Interviewer: The target is an MmcQ-like protein from Bacteria, and the binder is a nanobody.
Target sequence: MDFQQLRRYCLAKPGAIEDFPFGDDTHVIKVGGKMFALLTEKEQIPHISLKGEPEFSELLRAQYDAVKPGYHLNKRHWNTAEMDGSLPEEEVKGWIDLSYQLVVKGLKKAVRDELLM
Starting nanobody: QVQLQESGGGLVQAGGSLRLSCTASGRTSSIFVMGWFRQAPGKDREFVAAIWILLDITDNAGSVKGRFTISRDNAKNTVYLQMNSLKPEDTAVYYCAARLLVYDASRPNSNYWGQGTQVTVSS

Predicted complex (target, then binder):
Amino acid sequence: MDFQQLRRYCLAKPGAIEDFPFGDDTHVIKVGGKMFALLTEKEQIPHISLKGEPEFSELLRAQYDAVKPGYHLNKRHWNTAEMDGSLPEEEVKGWIDLSYQLVVKGLKKAVRDELLM
Amino acid sequence: QVQLQESGGGLVQAGGSLRLSCTASGRTSSIFVMGWFRQAPGKDREFVAAIWILLDITDNAGSVKGRFTISRDNAKNTVYLQMNSLKPEDTAVYYCAARLLVYDASRPNSNYWGQGTQVTVSS
């Protein structure tokens, strides 16, 4: 997946909005005011940071060289995937979906219920 | 594409109970949340209850807390709303709604809706 494909997939999630708290080159994708994806591009290679359960995040890092602990993020819960062509596209989509779901699970009830409205 | 079909509405005395059902068909594997809304004559549609399918969480509006319970049967792609201690104020058309987690970006970002089922609570 290229940068725009990743970005579009993230923004297609219910209630997803894009924000630029660190400048135009860092795309923070939020739901209910909480980040579930962070996208950057370094030397034309997309990087996506995603939240996961700590045990699952560890398994991904062990399985894929392109998956590292999240830079400037809680390393137990956040990984950064380098989209260098080594990662299966459908698995990356699944990781985005899991990050989104984990963040929605942590939202306050009233905020979460607005996603159905 | 997802289709939703409600059933179980009707006329009931105040203090009574009804159970609504909503069965989903079509491409149901992507359903993230299913829920119930209601609309009384001359009023805006209001949230009643939701079940977050993959999160195993349920949420209820304050006005029905303790009286209504949402549940599901995964094998039948069916969501239920058990309505107890019904009041005349609960009289409305009840709509099932669903939202997909993964959807085609070329489609409008909106819920799928059923046709509605009438619930009438008499004094």
């Amino acid at each position: 997946m290229d940068f725009q494909q990743l970005r579009r997939y993230c923004l297609a999630k219910p209630g997803a909005i894009e924000d630029f708290p660190f400048g135009d080159d860092t795309h923070v994708i939020k739901v209910g005011g909480k980040m579930f994806a962070l996208l950057t591009e370094k030397e034309q290679i997309p990087h996506i940071s995603l939240k996961g359960e700590p045990e699952f995040s560890e398994l991904l890092r062990a399985q894929y060289d392109a998956v590292k602990p999240g830079y400037h993020l809680n390393k137990r819960h956040w990984n950064t995937a380098e989209m260098d062509g080594s990662l299966p596209e459908e698995e990356v989509k699944g990781w985005i979906d899991l990050s989104y779901q984990l963040v929605v699970k942590g939202l306050k009830k009233a905020v979460r219920d607005e996603l159905l409205m | 594409q997802v289709q939703l079909q409600e059933s179980g509405g009707g006329l009931v005395q105040a203090g009574g109970s009804l159970r609504l059902s909503c069965t989903a068909s079509g491409r149901t594997s992507s359903i993230f949340v299913m829920g119930w809304f209601r609309q009384a004559p001359g009023k805006d549609r209001e949230f009643v209850a939701a079940i977050w399918i993959l999160l195993d969480i349920t949420d209820n509006a304050g006005s029905v807390k303790g009286r209504f319970t949402i549940s599901r049967d995964n094998a039948k792609n069916t969501v239920y709303l058990q309505m107890n201690s019904l009041k005349p104020e609960d009289t409305a058309v009840y709509y099932c709604a669903a939202r997909l987690l993964v959807y085609d970006a070329s489609r409008p970002n909106s819920n799928y809706w059923g046709q509605g089922t009438q619930v009438t609570v008499s004094s």
The structures here, and every effect on binding we discuss, come out of a prediction model; none of it was measured at the bench. The first round is L55N. If that swap were the only difference from the starting design, would binding remain the same?

Designer: Counting straight along the chain, L55 sits in CDR2, where its greasy side chain packs on the target's Q101, V104 and K105. With asparagine there, no, predicted binding would decrease, and by a large margin. The model no longer settles on a trustworthy placement for N55, so there are no new contacts to read. My inference is that a small polar side chain can't replace leucine's apolar packing, particularly beside the target's V104. The starting design stays the best so far.

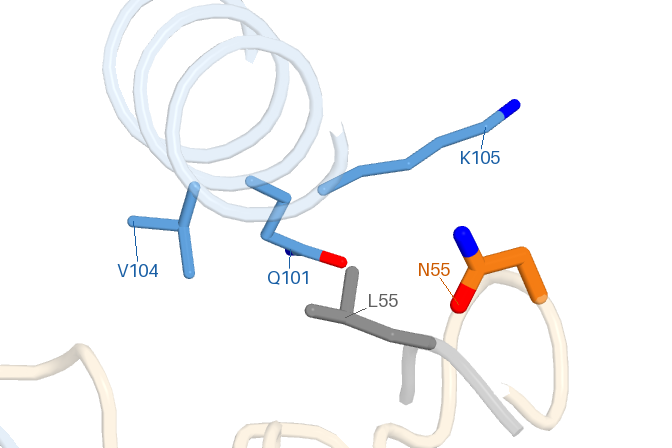
L55N on the binder, with the old side chain in gray, the new one in orange and the target's Q101, V104 and K105 in blue. In every panel, a dashed line is a polar contact in that particular model; the text counts only contacts that most of the models share.

Interviewer: Same position, next round: L55R. Predict the consequence for target engagement.

Designer: The residue being replaced is the same leucine, against the target's Q101, V104 and K105. The prediction is much weaker engagement. Again the model offers no dependable pose for the new side chain. Arginine is long, but it is polar and charged, so it probably fails for the same reason as asparagine, with a possible extra penalty for bringing a positive charge near the target's K105. L55 stays.

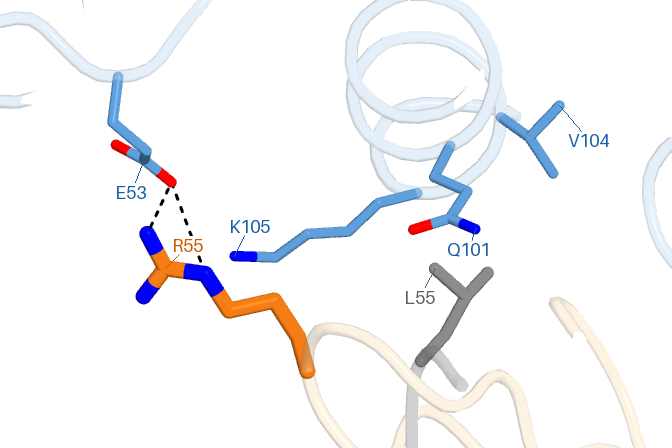
L55R on the binder, shown with the target's E53, Q101, V104 and K105.

Interviewer: Now CDR3, with R99K. State whether that swap is favourable or unfavourable for binding.

Designer: R99 packs on the target's P14, and its side chain hydrogen-bonds to the backbone of the target's L115. Swapping it for lysine is predicted to be favourable, a plain improvement. K99 keeps both of those contacts and adds packing on the target's L115 and L116. Elsewhere, the binder's F47 picks up the target's M117, while the backbone hydrogen bond from the binder's L101 to the target's K13 drops out. Lysine keeps the positive charge, and its slimmer end may simply suit this mostly apolar patch better. K99 goes into the best design so far.

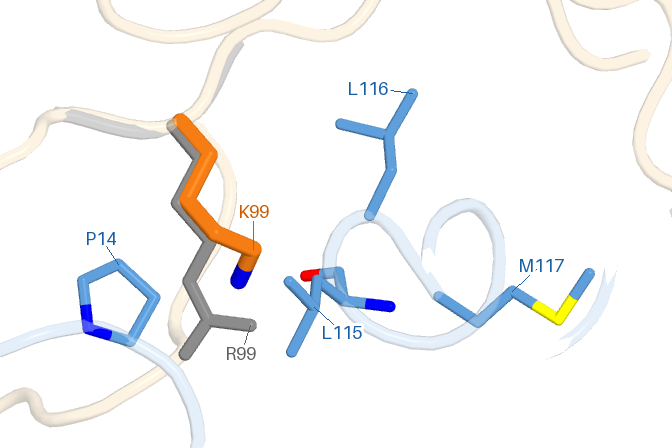
R99K on the binder, beside the target's P14, L115, L116 and M117.

Interviewer: The next round makes three swaps together: W52F + A97P + Y103P. How would they change the interaction with the target?

Designer: W52, in CDR2, packs on the target's V104, R112 and L115. The other two are in CDR3: A97 only grazes the target's L116, and Y103 lightly touches A12 and P14. Together, the swaps are predicted to strengthen the interaction, again plainly. F52 now packs on R112 alone, P97 packs on L116, and P103 packs on A12. The binder's F32 also gains L115, and L101 regains its backbone hydrogen bond to K13. Phenylalanine keeps an aromatic ring against the target's R112, but this round can't say which swap earns the gain. All three are carried forward.

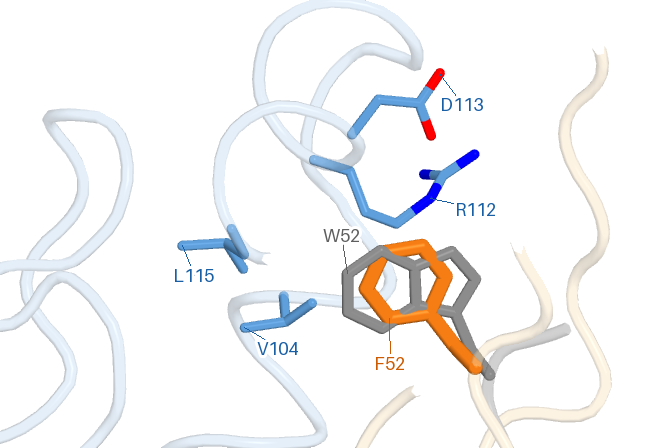
W52F on the binder, with the target's V104, R112, D113 and L115.

Interviewer: Staying at that CDR2 position, the round is F52R. Would it leave the binder binding the target any differently from the best design so far?

Designer: F52 has one main partner, the target's R112, which its ring packs against. With arginine there, yes, the model expects much weaker binding. It gives no reliable position for R52. The likely reason is that the aromatic ring is gone and a positive charge now faces the target's own positive R112. F52 stays.

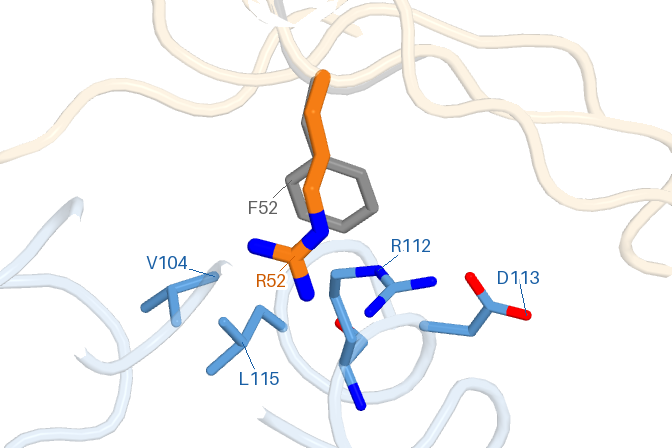
F52R on the binder, laid onto the earlier design's pose near the target's V104, R112, D113 and L115.

Interviewer: Another CDR2 swap: I57T. Is its effect on affinity positive, negative, or null?

Designer: I57 is a branched, apolar residue packing on the target's K105 and R112, presumably along the carbon-rich stretches of those side chains. The predicted effect on affinity is negative, and large. The model can't place T57 with any confidence. Threonine is smaller and more polar than isoleucine, so it probably gives up apolar packing here. The best design so far keeps I57.

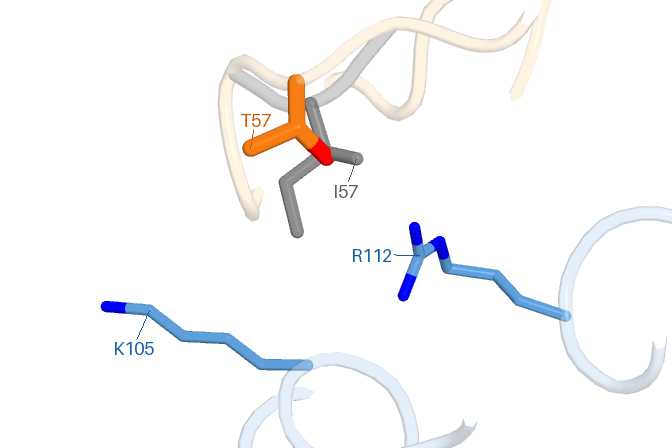
I57T on the binder, laid onto the earlier design's pose near the target's K105 and R112.

Interviewer: The round after that is D59N. If it were the only difference from the best design so far, would binding remain the same?

Designer: D59 does several things at the edge of CDR2. It packs on the target's K109 and D113 and forms a salt bridge with R112, though its negative charge also lies close to that of D113. Changing it to asparagine, no, predicted binding would decrease, and sharply. N59 still packs on K109 and D113, and it even gains a hydrogen bond to D113. What it lacks is the charge to pair with R112. Losing that salt bridge probably costs more than easing the like-charge clash with D113 returns. D59 stays.

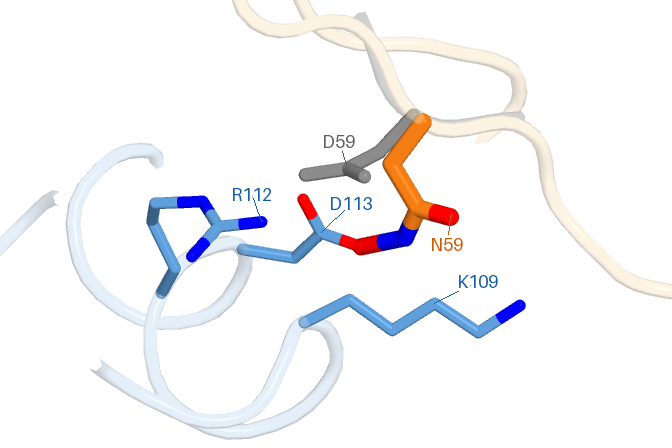
D59N on the binder, beside the target's K109, R112 and D113.

Interviewer: Next is L54E, also in CDR2. Predict the consequence for target engagement.

Designer: L54 packs on one target residue, Q101. The prediction is stronger engagement, a plain gain. Oddly, E54 itself hardly meets Q101; it is the binder's F32 that now packs there. The direct contacts don't really explain the improvement. One possibility is that a polar, negative residue suits this lightly packed edge, with the target's basic side chains in the wider neighbourhood, but that is only an inference. E54 joins the best design so far.

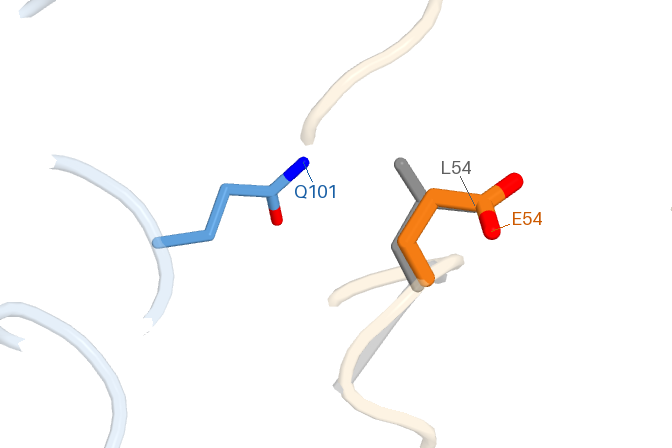
L54E on the binder, with the target's Q101.

Interviewer: Three CDR2 swaps at once: F52L + E54R + D59Y. State whether they are favourable or unfavourable for binding.

Designer: F52 packs on the target's R112. E54 lies loosely by Q101. D59 packs on K109 and D113 and holds the salt bridge with R112. The combination is predicted to be strongly unfavourable, and none of the three new side chains gets a trustworthy pose. Together they remove the aromatic ring and two negative charges from a region facing basic target residues, which is a plausible cause. D59N already showed that position 59 is sensitive, but the blame can't be divided within this round. None of the three is kept.

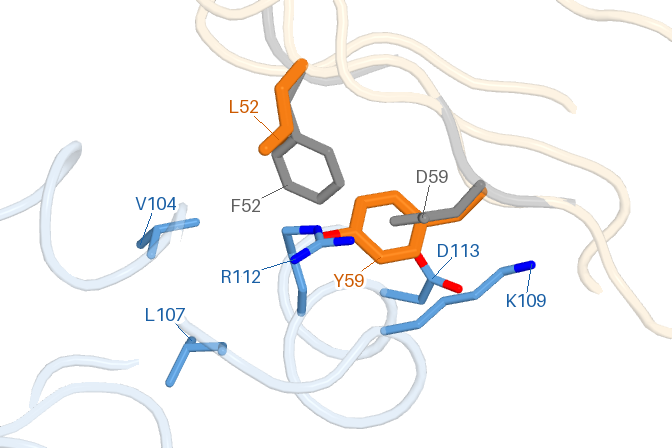
F52L and D59Y on the binder, laid onto the earlier design's pose near the target's V104, L107, K109, R112 and D113.

Interviewer: Back to CDR3 for L101F. How would it change the interaction with the target?

Designer: L101 packs on the target's K13, D97, Y100 and Q101, and its backbone hydrogen-bonds to K13. The swap is predicted to weaken the interaction badly. F101 still packs on K13, Y100 and Q101 and adds P14, but it loses D97 and the backbone hydrogen bond. That bond can't be the whole story, since R99K was predicted to improve the design even while losing it. More likely, the larger aromatic ring fits this spot less well than leucine. L101 stays.

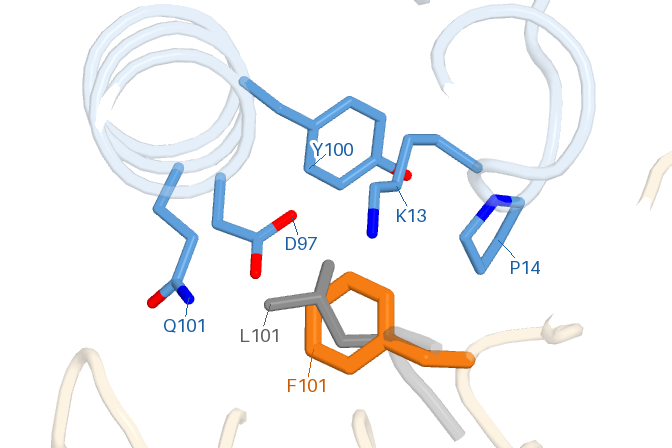
L101F on the binder, beside the target's K13, P14, D97, Y100 and Q101.

Interviewer: Position 52 again, this time F52Q. Would it leave the binder binding the target any differently from the best design so far?

Designer: The ring of F52 is still packed on the target's R112. With glutamine instead, yes, much more weakly, according to the prediction. Q52 has no dependable placement. Glutamine carries no charge, so the failure of F52R probably wasn't only about repulsion; losing the aromatic, apolar surface seems to matter in itself. F52 remains.

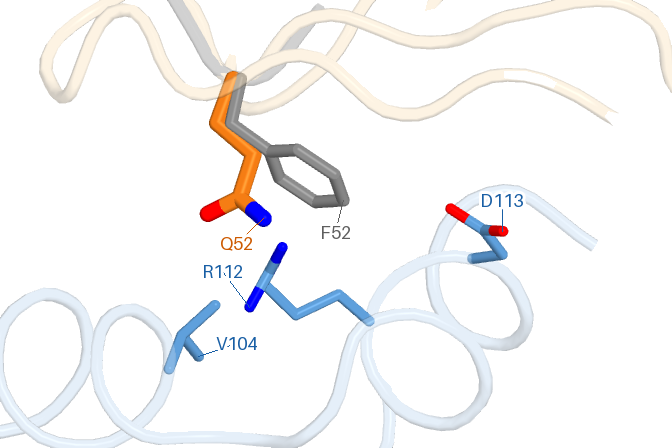
F52Q on the binder, with the target's V104, R112 and D113.

Interviewer: Another triple: F32L + G35I + P103L. Is the effect on affinity positive, negative, or null?

Designer: F32, in CDR1, is a hub, packing on the target's P14, Y100, Q101, V104 and L115. G35, also in CDR1, only brushes L116, and P103, in CDR3, packs on A12. The predicted effect on affinity is negative, and large. No new side chain is placed with confidence. Leucine lacks the ring that F32 spreads over those residues, which may contribute, but G35I or P103L could be just as responsible. All three are dropped.

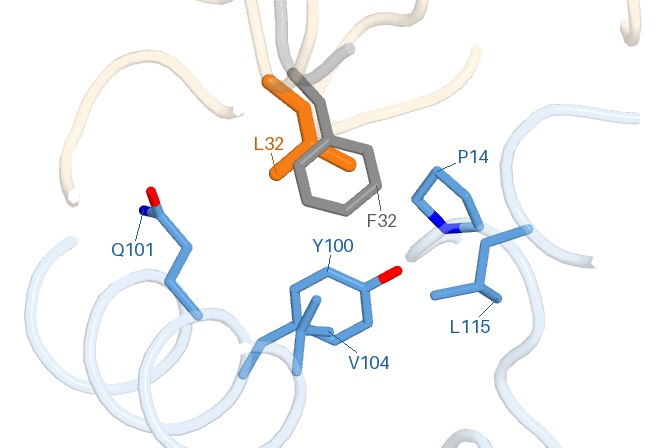
F32L on the binder, with the target's P14, Y100, Q101, V104 and L115.

Interviewer: And a further triple, G35E + I57V + N111G. If those were the only differences from the best design so far, would binding remain the same?

Designer: G35 lies lightly against the target's L116. I57 packs on K105 and R112. N111, in CDR3, uses its side chain to hydrogen-bond to the backbone of L116. With all three changed, no, predicted binding would decrease by a wide margin, and the model gives no reliable pose for any of them. Glycine at 111 has no side chain to make that hydrogen bond, and glutamate at 35 puts a charge beside an apolar leucine. Either could hurt, and the round doesn't separate them. The best design so far is unchanged.

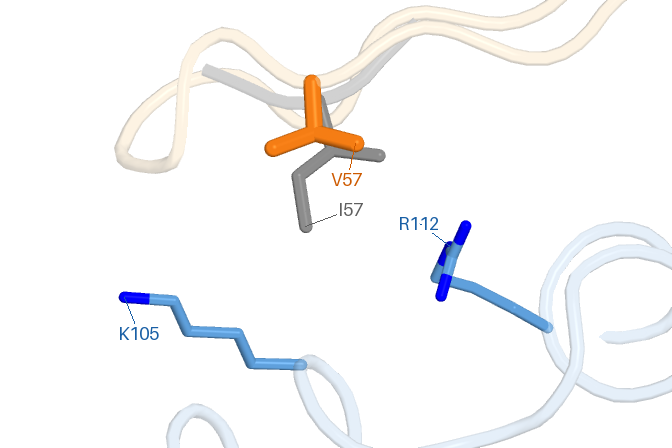
I57V on the binder, laid onto the earlier design's pose near the target's K105 and R112.

Interviewer: A subtle one: L100I in CDR3. Predict the consequence for target engagement.

Designer: The binder's L100 has little to do with the target directly, just a light touch on P14. Even so, engagement is predicted to be weaker, a plain loss though not a drastic one. I100 makes the same light touch on P14, so the contacts don't explain the result. The two side chains differ only in where they branch, and perhaps that disturbs how the loop is held. L100 stays.

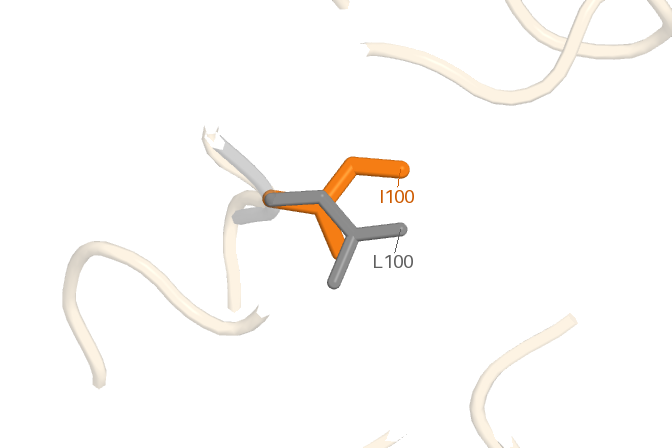
L100I on the binder, where no target residue lies close enough to be drawn.

Interviewer: P97A puts back the alanine from the start. State whether it is favourable or unfavourable for binding.

Designer: P97 packs on the target's L116. Going back to alanine is neither; it looks neutral in the prediction. A97 hardly meets L116, but the binder's N111 now packs there, while I57 loses its packing on R112. The small changes seem to balance out. It also suggests that proline at 97 wasn't the main source of the gain when it came in with W52F and Y103P. With no predicted advantage, the swap isn't adopted, and P97 stays.

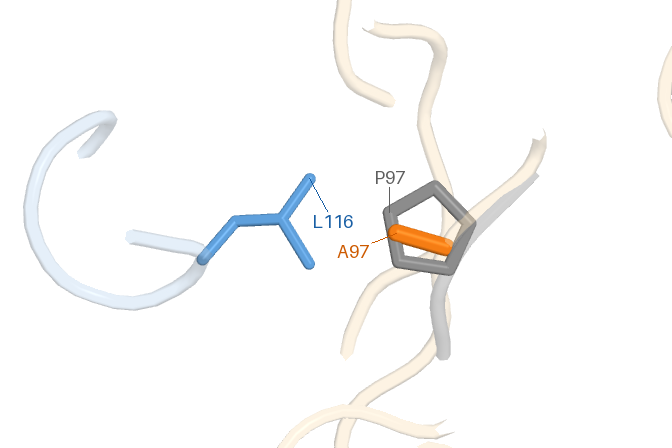
P97A on the binder, beside the target's L116.

Interviewer: R107T, further along CDR3. How would it change the interaction with the target?

Designer: R107 has no lasting contact with the target. The swap likely wouldn't change the interaction, according to the model. T107 makes no steady contact either, so even losing a full positive charge appears to matter little this far from the interface. R107 is kept.

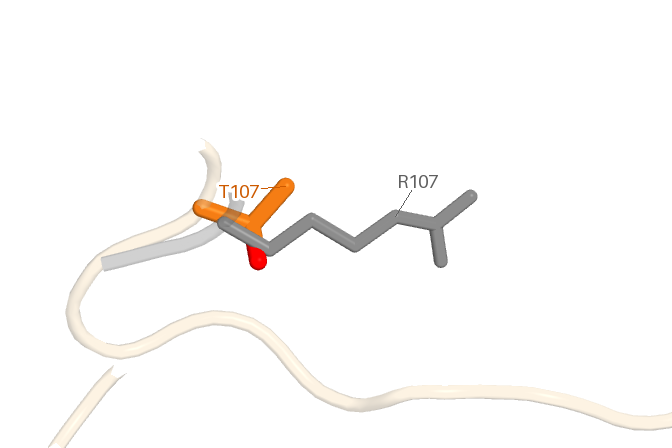
R107T on the binder, with no target residue near enough to be drawn.

Interviewer: Nearby, A105P. Would it leave the binder binding the target any differently from the best design so far?

Designer: A105 is another CDR3 residue without a steady target contact. No, essentially no differently, by the prediction. P105 doesn't touch the target either, though the binder's N111 gains some packing on L116. That extra contact doesn't seem to be worth much by itself. A105 stays.

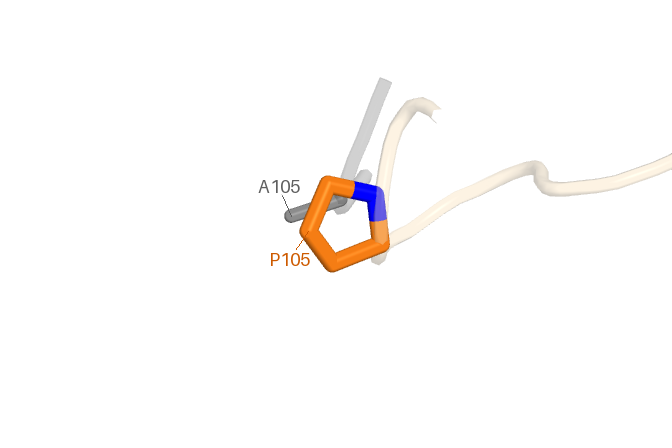
A105P on the binder, with no target residue near enough to be drawn.

Interviewer: Then G35S + K99F + N111H. Is the effect on affinity positive, negative, or null?

Designer: G35 grazes the target's L116. K99 packs on P14, L115 and L116 and hydrogen-bonds to the backbone of L115. N111 hydrogen-bonds to the backbone of L116. The predicted effect on affinity is negative, and large. F99 keeps only L116, while S35 and H111 hold no steady contact. The binder's F32 also loses P14 and L115, and P97 loses L116, though F47 gains it. Phenylalanine can't supply lysine's charge or its hydrogen bond, a likely part of the loss, but the three swaps aren't separated. None is adopted.

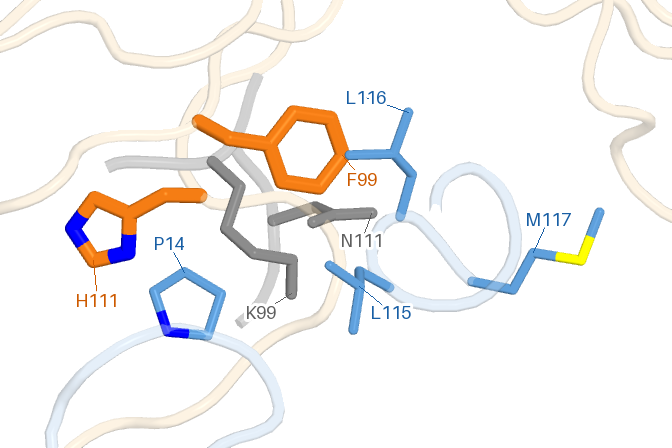
K99F and N111H on the binder, beside the target's P14, L115, L116 and M117.

Interviewer: That was the last round. Which design comes out on top?

Designer: The one carrying R99K, W52F, A97P, Y103P and L54E, which is predicted to bind far better than the starting design. Whether it binds in reality is unknown.
Final nanobody: QVQLQESGGGLVQAGGSLRLSCTASGRTSSIFVMGWFRQAPGKDREFVAAIFIELDITDNAGSVKGRFTISRDNAKNTVYLQMNSLKPEDTAVYYCPAKLLVPDASRPNSNYWGQGTQVTVSS

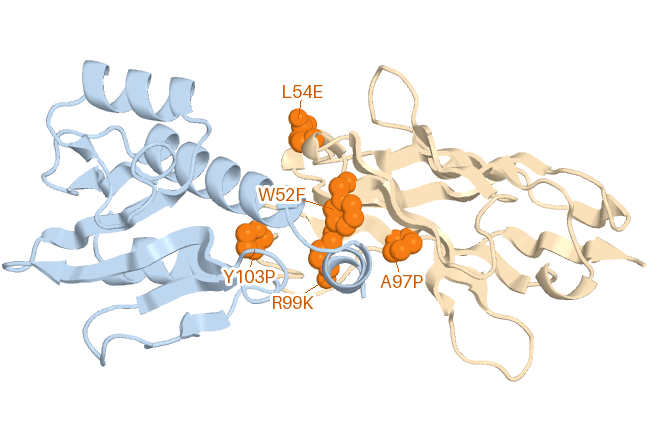
The whole final complex, with the target in pale blue, the binder in pale orange and the side chains that differ from the start as orange spheres.

Interviewer: So what does this target want from a binder?

Designer: The predictions favor a greasy CDR2 with one well-placed negative charge. Keep leucine at 55, against the target's Q101, V104 and K105; both polar replacements were predicted to do badly. Keep an aromatic at 52, over the target's R112: arginine and glutamine each failed there alone, and leucine only in company. Isoleucine suits 57; threonine looks poor, while valine was never tested by itself. Aspartate at 59 should stay, because its charge pairs with the target's R112. At 54, glutamate is favored over leucine, for reasons the contacts leave open.

In CDR3, lysine is favored at 99, where it meets the target's P14, L115 and L116. Leucine is favored at 101 over phenylalanine, and at 100 over isoleucine. F32 and N111 have contacts worth protecting, but they were only changed alongside other residues, so their individual weight is uncertain. The same caution covers G35 and P103. Positions 97, 105 and 107 look tolerant of the swaps tried.

What to avoid is polar side chains where CDR2 packs, added positive charge facing the target's K105 and R112, and any swap that gives up the negative charge at 59.